# Side-chain chemistry of a minibinder against MJ1183

The site on MJ1183, an uncharacterized protein from *Methanocaldococcus jannaschii*, mixes hydrophobic side chains with charged groups and exposed backbone. A binder has to cover the greasy parts while giving a partner to any polar group it cuts off from water.

Target sequence: MGDIMTLKLLKEENGLSPMLREFRTLVRDSNIEKVAFVGSVGVCQPFAELFGYAIRDKECYFIPDGDLNKVKKLVIKDIGMQMEDFENLNKVDAIVLFGGLAMPKYGVEVDKIKELINKLSPKKVIGVCFMSIFQKAGWDKEIDFDYLMDGFIKVSIYCKD

Starting binder, 93 residues: SNYDFDLTQEDLDGVQVDENSLLYQGYQKALKAAGNDPQERQLLEAIYREYAAMRKQMVGLPGLTEKQKKRLDKLLDRLFGEFFNYFKVEFSQ

In silico complex, binder last:
């Protein structure tokens, strides 16, 4: 059991578009075919639709609040993603955790997500959040993320010599 | 459609405001939640500009009929507008 998760800065990009591009590249380069997106129902469903669209050639699921009794399969209808009920999801290649899970009012206990990861046995655990919500909630010390994508804005200050 | 999520600075600079869009309305609600926090406001503005540019670029992809362009535009307006609910909630906590 690894108690210490070592995350090193891999790269920095500016904006959401690079986040989607890098996510798509990671999935393509990692031999991933089946993906479960996990997030809070109230705030993370649009994330699942957008990120699922970016890898729409893969088999994608959304697991609201980590509840395996409420799994949705993302399906392509014309030019968009829709969600259909799905039963008995038991293994995926990657789990993608959205930061809403760690929000105090909308989230879940981290142990629930640890249990989900054990049940689905993914090759990769990927975090996607903004303003360091996973780190602020201490989830980076509880979840063994293979990748953590964290969106934030840098401020550059220049002065005259 | 084969959108690669590549945006140029010109794409971002060319964003026009549509105050009646769900995208703009979602952005404004999230700004209200951010209040006077400059980092949160800067993040929201950057995301808004990117979504508006992505919406325009995706609707402009070749191979879409005019009916498909209108449907996609409406879908993206809703999706990107709803995306801001994440930030509204996060910044209210």

Every structure and binding outcome here was computed, not measured. Each trial mutated the best binder so far, called the parent, and was compared with it.

## 1. Positions 50 and 89

With E to V at position 50 and V to M at position 89 in place, the binder probably underperformed the parent in predicted binding. The first removed a charge from helix 3, and the second lengthened a side chain on helix 4. Neither design could be placed reliably on the target, so contacts offered no explanation. The parent stayed.

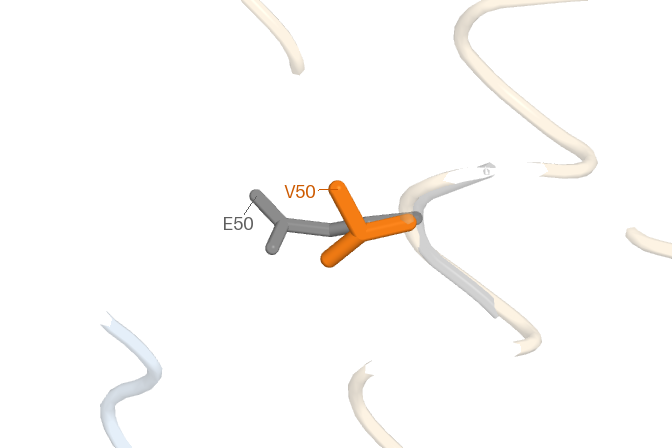
E to V at position 50, with the old side chain gray and the new one orange; target residues, blue in other close-ups, were too distant to draw. Each close-up shows one of several predicted models, with close polar atoms joined by dashes; the discussion ignores those that don't recur across predictions.

## 2. Position 83

Under F to Y at position 83, predicted affinity probably moved downward. The mutation added a hydroxyl to a ring on helix 4. Burying a hydroxyl can be costly, but with the binding mode still uncertain, that was only conjecture. F83 was kept.

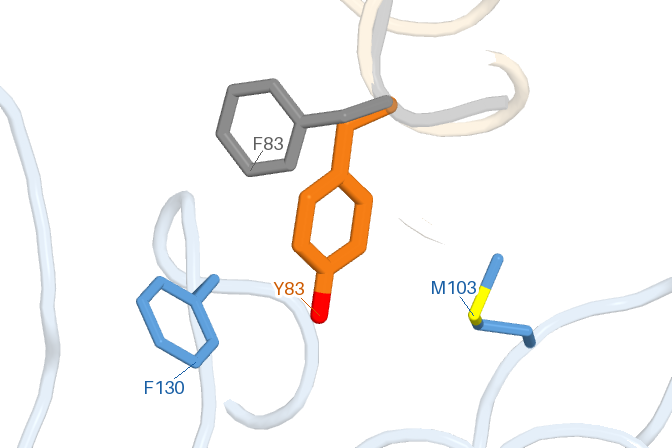
F to Y at position 83, with target M103 and F130.

## 3. Positions 5 and 72

Introduced together, F to T at position 5 and L to F at position 72 were a probable setback for predicted binding. The N-terminal loop lost an aromatic ring and helix 4 gained one. Again there was no dependable model of the complex to explain the result, and both were dropped.

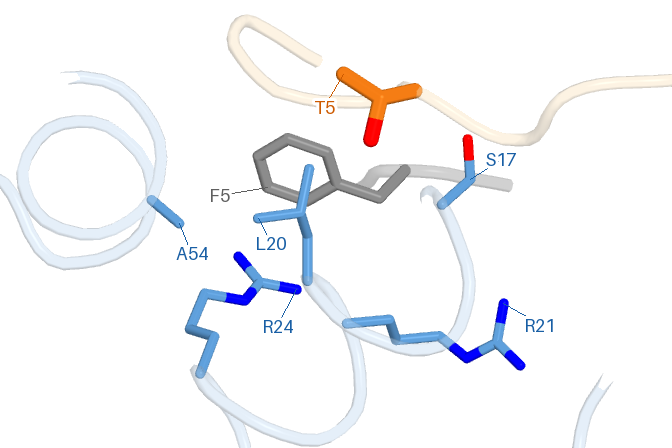
F to T at position 5, with target S17, L20, R21, R24 and A54.

## 4. Positions 6, 82 and 90

D to N at position 6, E to R at position 82 and E to Q at position 90 were predicted to render the binder far more potent at binding the target. It now adopted a well-defined position. On helix 4, R82 lay against target P46 and formed a salt bridge with target E49, while Q90 touched target M103 and hydrogen-bonded to the backbone of target F130. In the loop, N6 only grazed target R21.

Removing three carboxylates may have eased both repulsion near target E49 and the cost of burying charge, though no mutation could be credited alone. This variant became the parent.

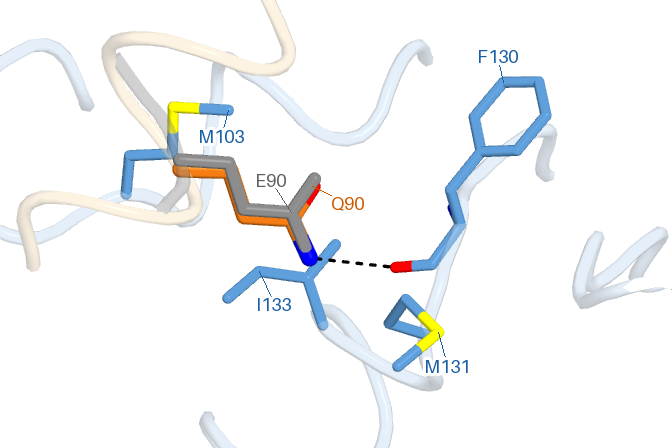
E to Q at position 90, with target M103, F130, M131 and I133.

## 5. Position 43

With L to F at position 43 in place, the binder appeared to match the parent in computed binding. This helix 3 residue still met target F130 and F152, but exchanged target M131 for I153. Other contacts came and went, suggesting that the ring rearranged the interface without net benefit. L43 stayed.

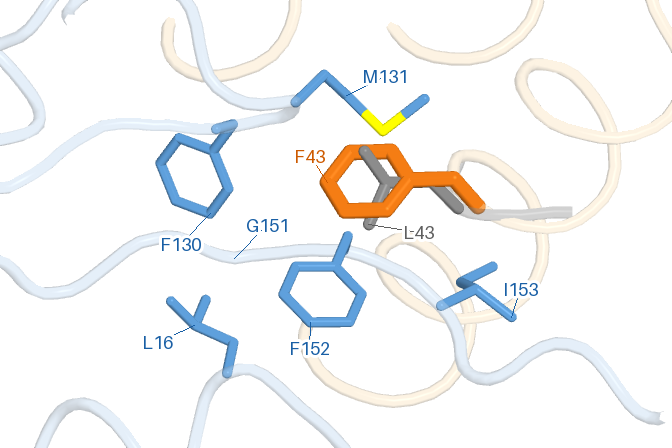
L to F at position 43, with target F130, M131, F152 and I153.

## 6. Positions 5, 43 and 50

With F to M at position 5, L to F at position 43 and E to Y at position 50, the binder was predicted to underperform the parent by a wide margin. Its placement became uncertain again. In the parent, F5 had nestled among target L20, R21, R24, Y53 and A54, and E50 had hydrogen-bonded to the backbone of target L16 and S17. Since the mutation at 43 was neutral alone, suspicion fell on the other two. None was kept.

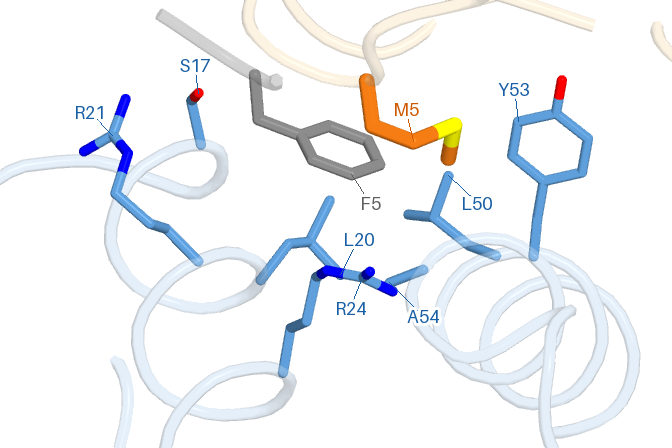
F to M at position 5, with target L20, R21, R24, Y53 and A54.

## 7. Position 90

Under Q to Y at position 90, modelled affinity moved downward. The tyrosine still touched target M103, reached target M131 and I133, and hydrogen-bonded to target K136. It gave up the bond to the target F130 backbone, which may have been worth more than these additions. Q90 was retained.

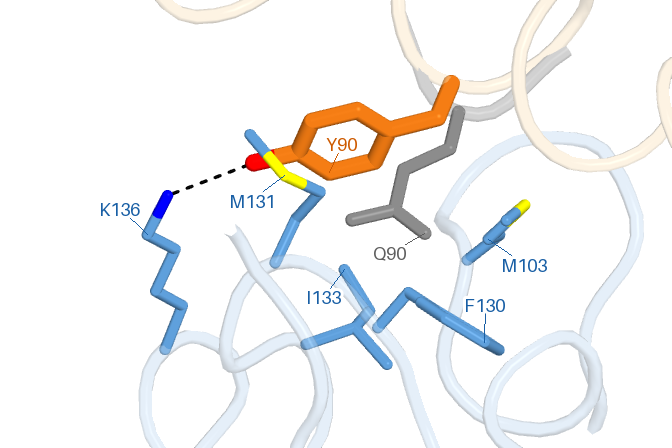
Q to Y at position 90, with target M103, F130, M131, I133 and K136.

## 8. Position 5

Introduced alone, F to Y at position 5 was a large setback for predicted binding. The residue stayed against target L20 and A54 but lost target R21, R24 and Y53, and binder Y3 lost its backbone hydrogen bond to target R24. The pocket apparently could not accommodate the extra hydroxyl without disturbing the loop. F5 stayed.

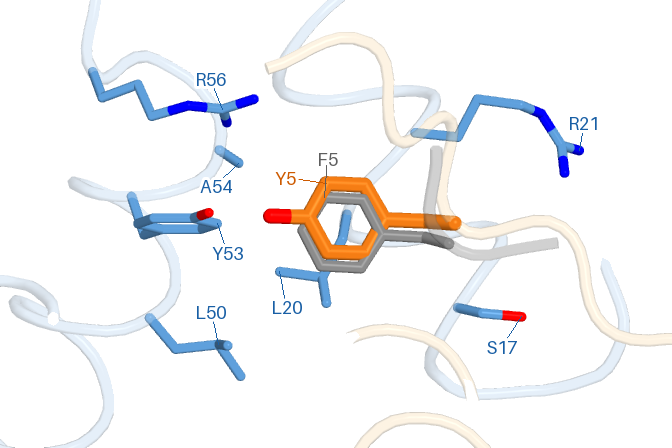
F to Y at position 5, with target S17, L20, R21, Y53 and A54.

## 9. Positions 40, 75 and 83

E to K at position 40, L to Y at position 75 and F to I at position 83 rendered the binder more potent in predicted binding. On helix 4, L75 had rested on target I79, whereas Y75 lay over target G80 and hydrogen-bonded to target E49 and the M81 backbone. K40, on helix 3, settled against target M131, which the glutamate had only brushed. I83 kept the same target neighbours, P46, F47 and L50.

The new hydrogen bonds were a plausible source of the gain, but were not tested separately. All three mutations entered the parent.

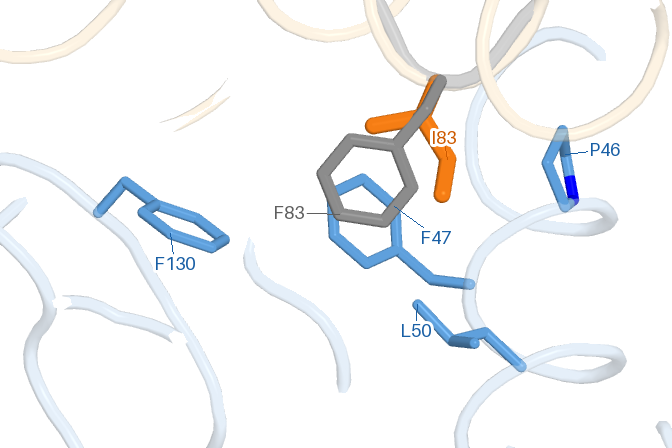
F to I at position 83, with target P46, F47, L50 and F130.

## 10. Position 90

With Q to L at position 90 in place, the binder appeared to underperform the parent in computed binding. Leucine fitted against target M103, M131 and I133, but its side chain could not hydrogen-bond to the target F130 backbone. Tyrosine had lost the same bond, suggesting that extra hydrophobic contact did not replace it. The mutation was dropped.

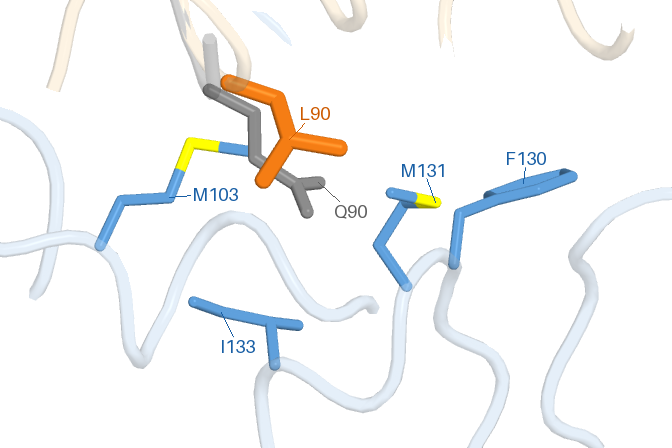
Q to L at position 90, with target M103, F130, M131 and I133.

## 11. Positions 47 and 83

With I to L at position 47 and I to M at position 83, the binder was predicted to outperform the parent slightly. Position 47, on helix 3, still touched target L16, and position 83 still met target P46, F47 and L50. The new shapes may have fitted a little better, but the unchanged partners gave no clear explanation. Both were carried forward.

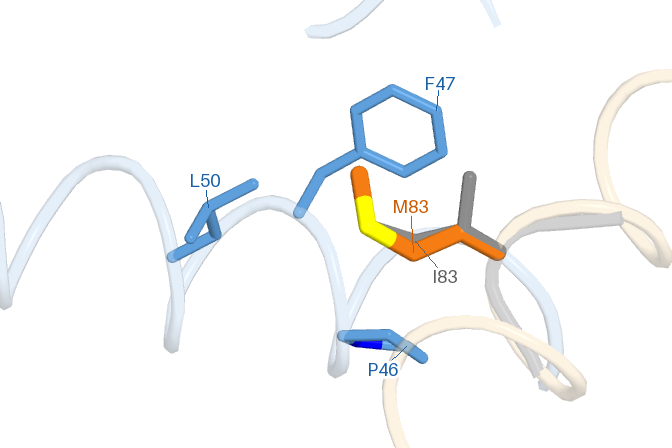
I to M at position 83, with target P46, F47 and L50.

## 12. Positions 5, 51 and 86

Under F to I at position 5, Y to I at position 51 and Y to R at position 86, predicted affinity fell sharply. I5 lost all of the ring's packing and made only a backbone hydrogen bond to target S17. On helix 4, R86 lost target C44 and G99 and brought a charge among target V43, F47, M103 and F130. I51 still touched target L16. Positions 5 and 86 therefore seemed the likelier causes, and the parent was unchanged.

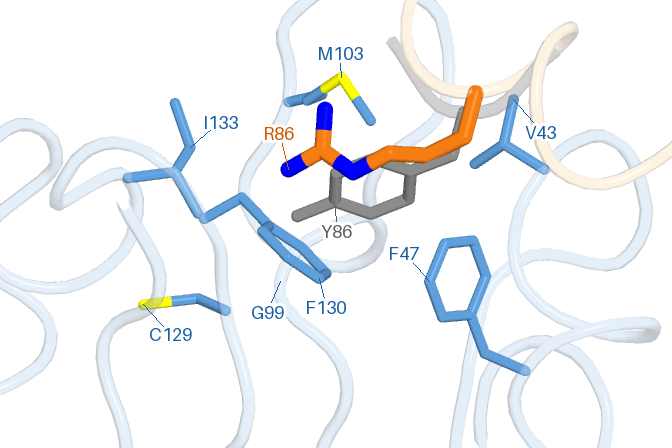
Y to R at position 86, with target V43, F47, G99, M103 and F130.

## 13. Position 51

Introduced into this binder, Y to L at position 51 was an improvement for predicted binding. Both side chains reached from helix 3 to target L16, and binder M54 lost its contact with that residue, so the contacts did not explain the gain. A compact aliphatic group may simply have suited the spot better than a phenol. L51 was kept.

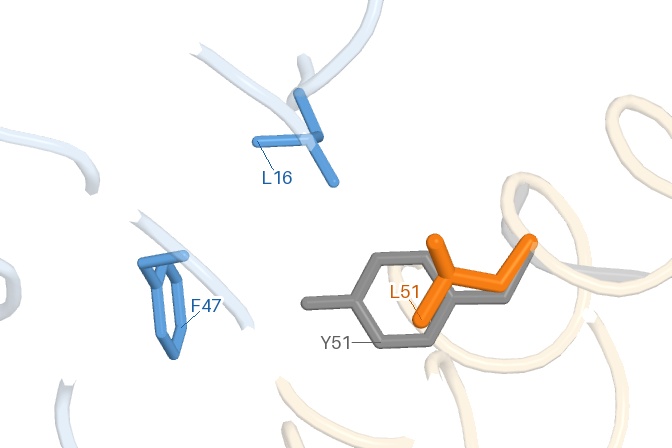
Y to L at position 51, with target L16 and F47.

## 14. Positions 42, 43 and 72

Q to Y at position 42, L to M at position 43 and L to V at position 72 left the binder about equally potent in predicted binding. Position 42, on helix 3, stayed against target I153, and position 72 against target I79. M43 kept target M131 and traded target F130 for F152. These positions seemed tolerant, and the parent was retained.

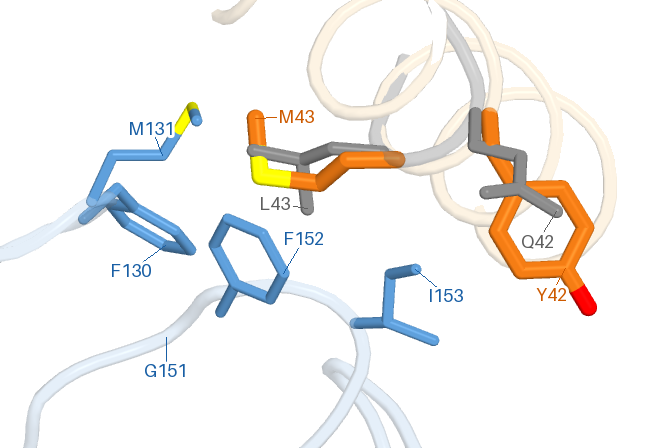
L to M at position 43 and Q to Y at position 42, with target F130, M131, F152 and I153.

## What the predictions favored

The best design came from trial 13 and included the gains of trials 4, 9 and 11. Its predicted binding was far better than that of the start, with a confidently modelled interface.

Final sequence: SNYDFNLTQEDLDGVQVDENSLLYQGYQKALKAAGNDPQKRQLLEALYRELAAMRKQMVGLPGLTEKQKKRLDKYLDRLFGRMFNYFKVQFSQ

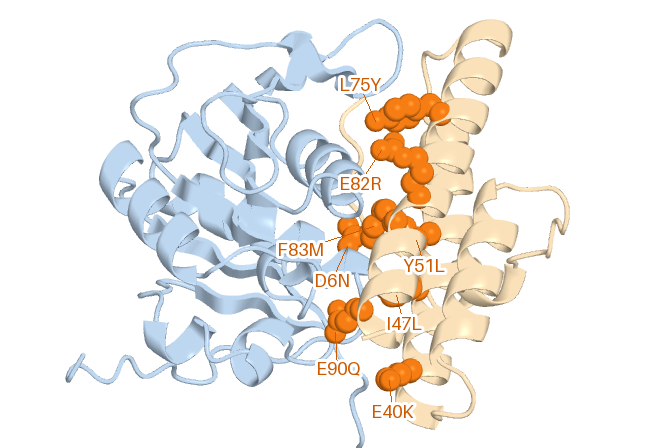
The final complex, with the target pale blue, the binder pale orange and side chains that differ from the start as orange spheres.

Single mutations gave the clearest preferences: phenylalanine at binder position 5 against target L20, Y53 and A54; glutamine at 90 to hydrogen-bond with the target F130 backbone; and leucine over tyrosine at 51, beside target L16.

Grouped mutations suggested, less firmly, binder R82 and Y75 as partners for target E49, binder E50 against the backbone of target L16 and S17, and binder M83 and Y86 over the hydrophobic patch around target F47. Binder positions 42, 43 and 72 allowed some variation.

The predictions favored avoiding even an added hydroxyl at position 5, hydrophobic bulk in place of the amide at 90, and probably an acid at 82 or a charge at 86.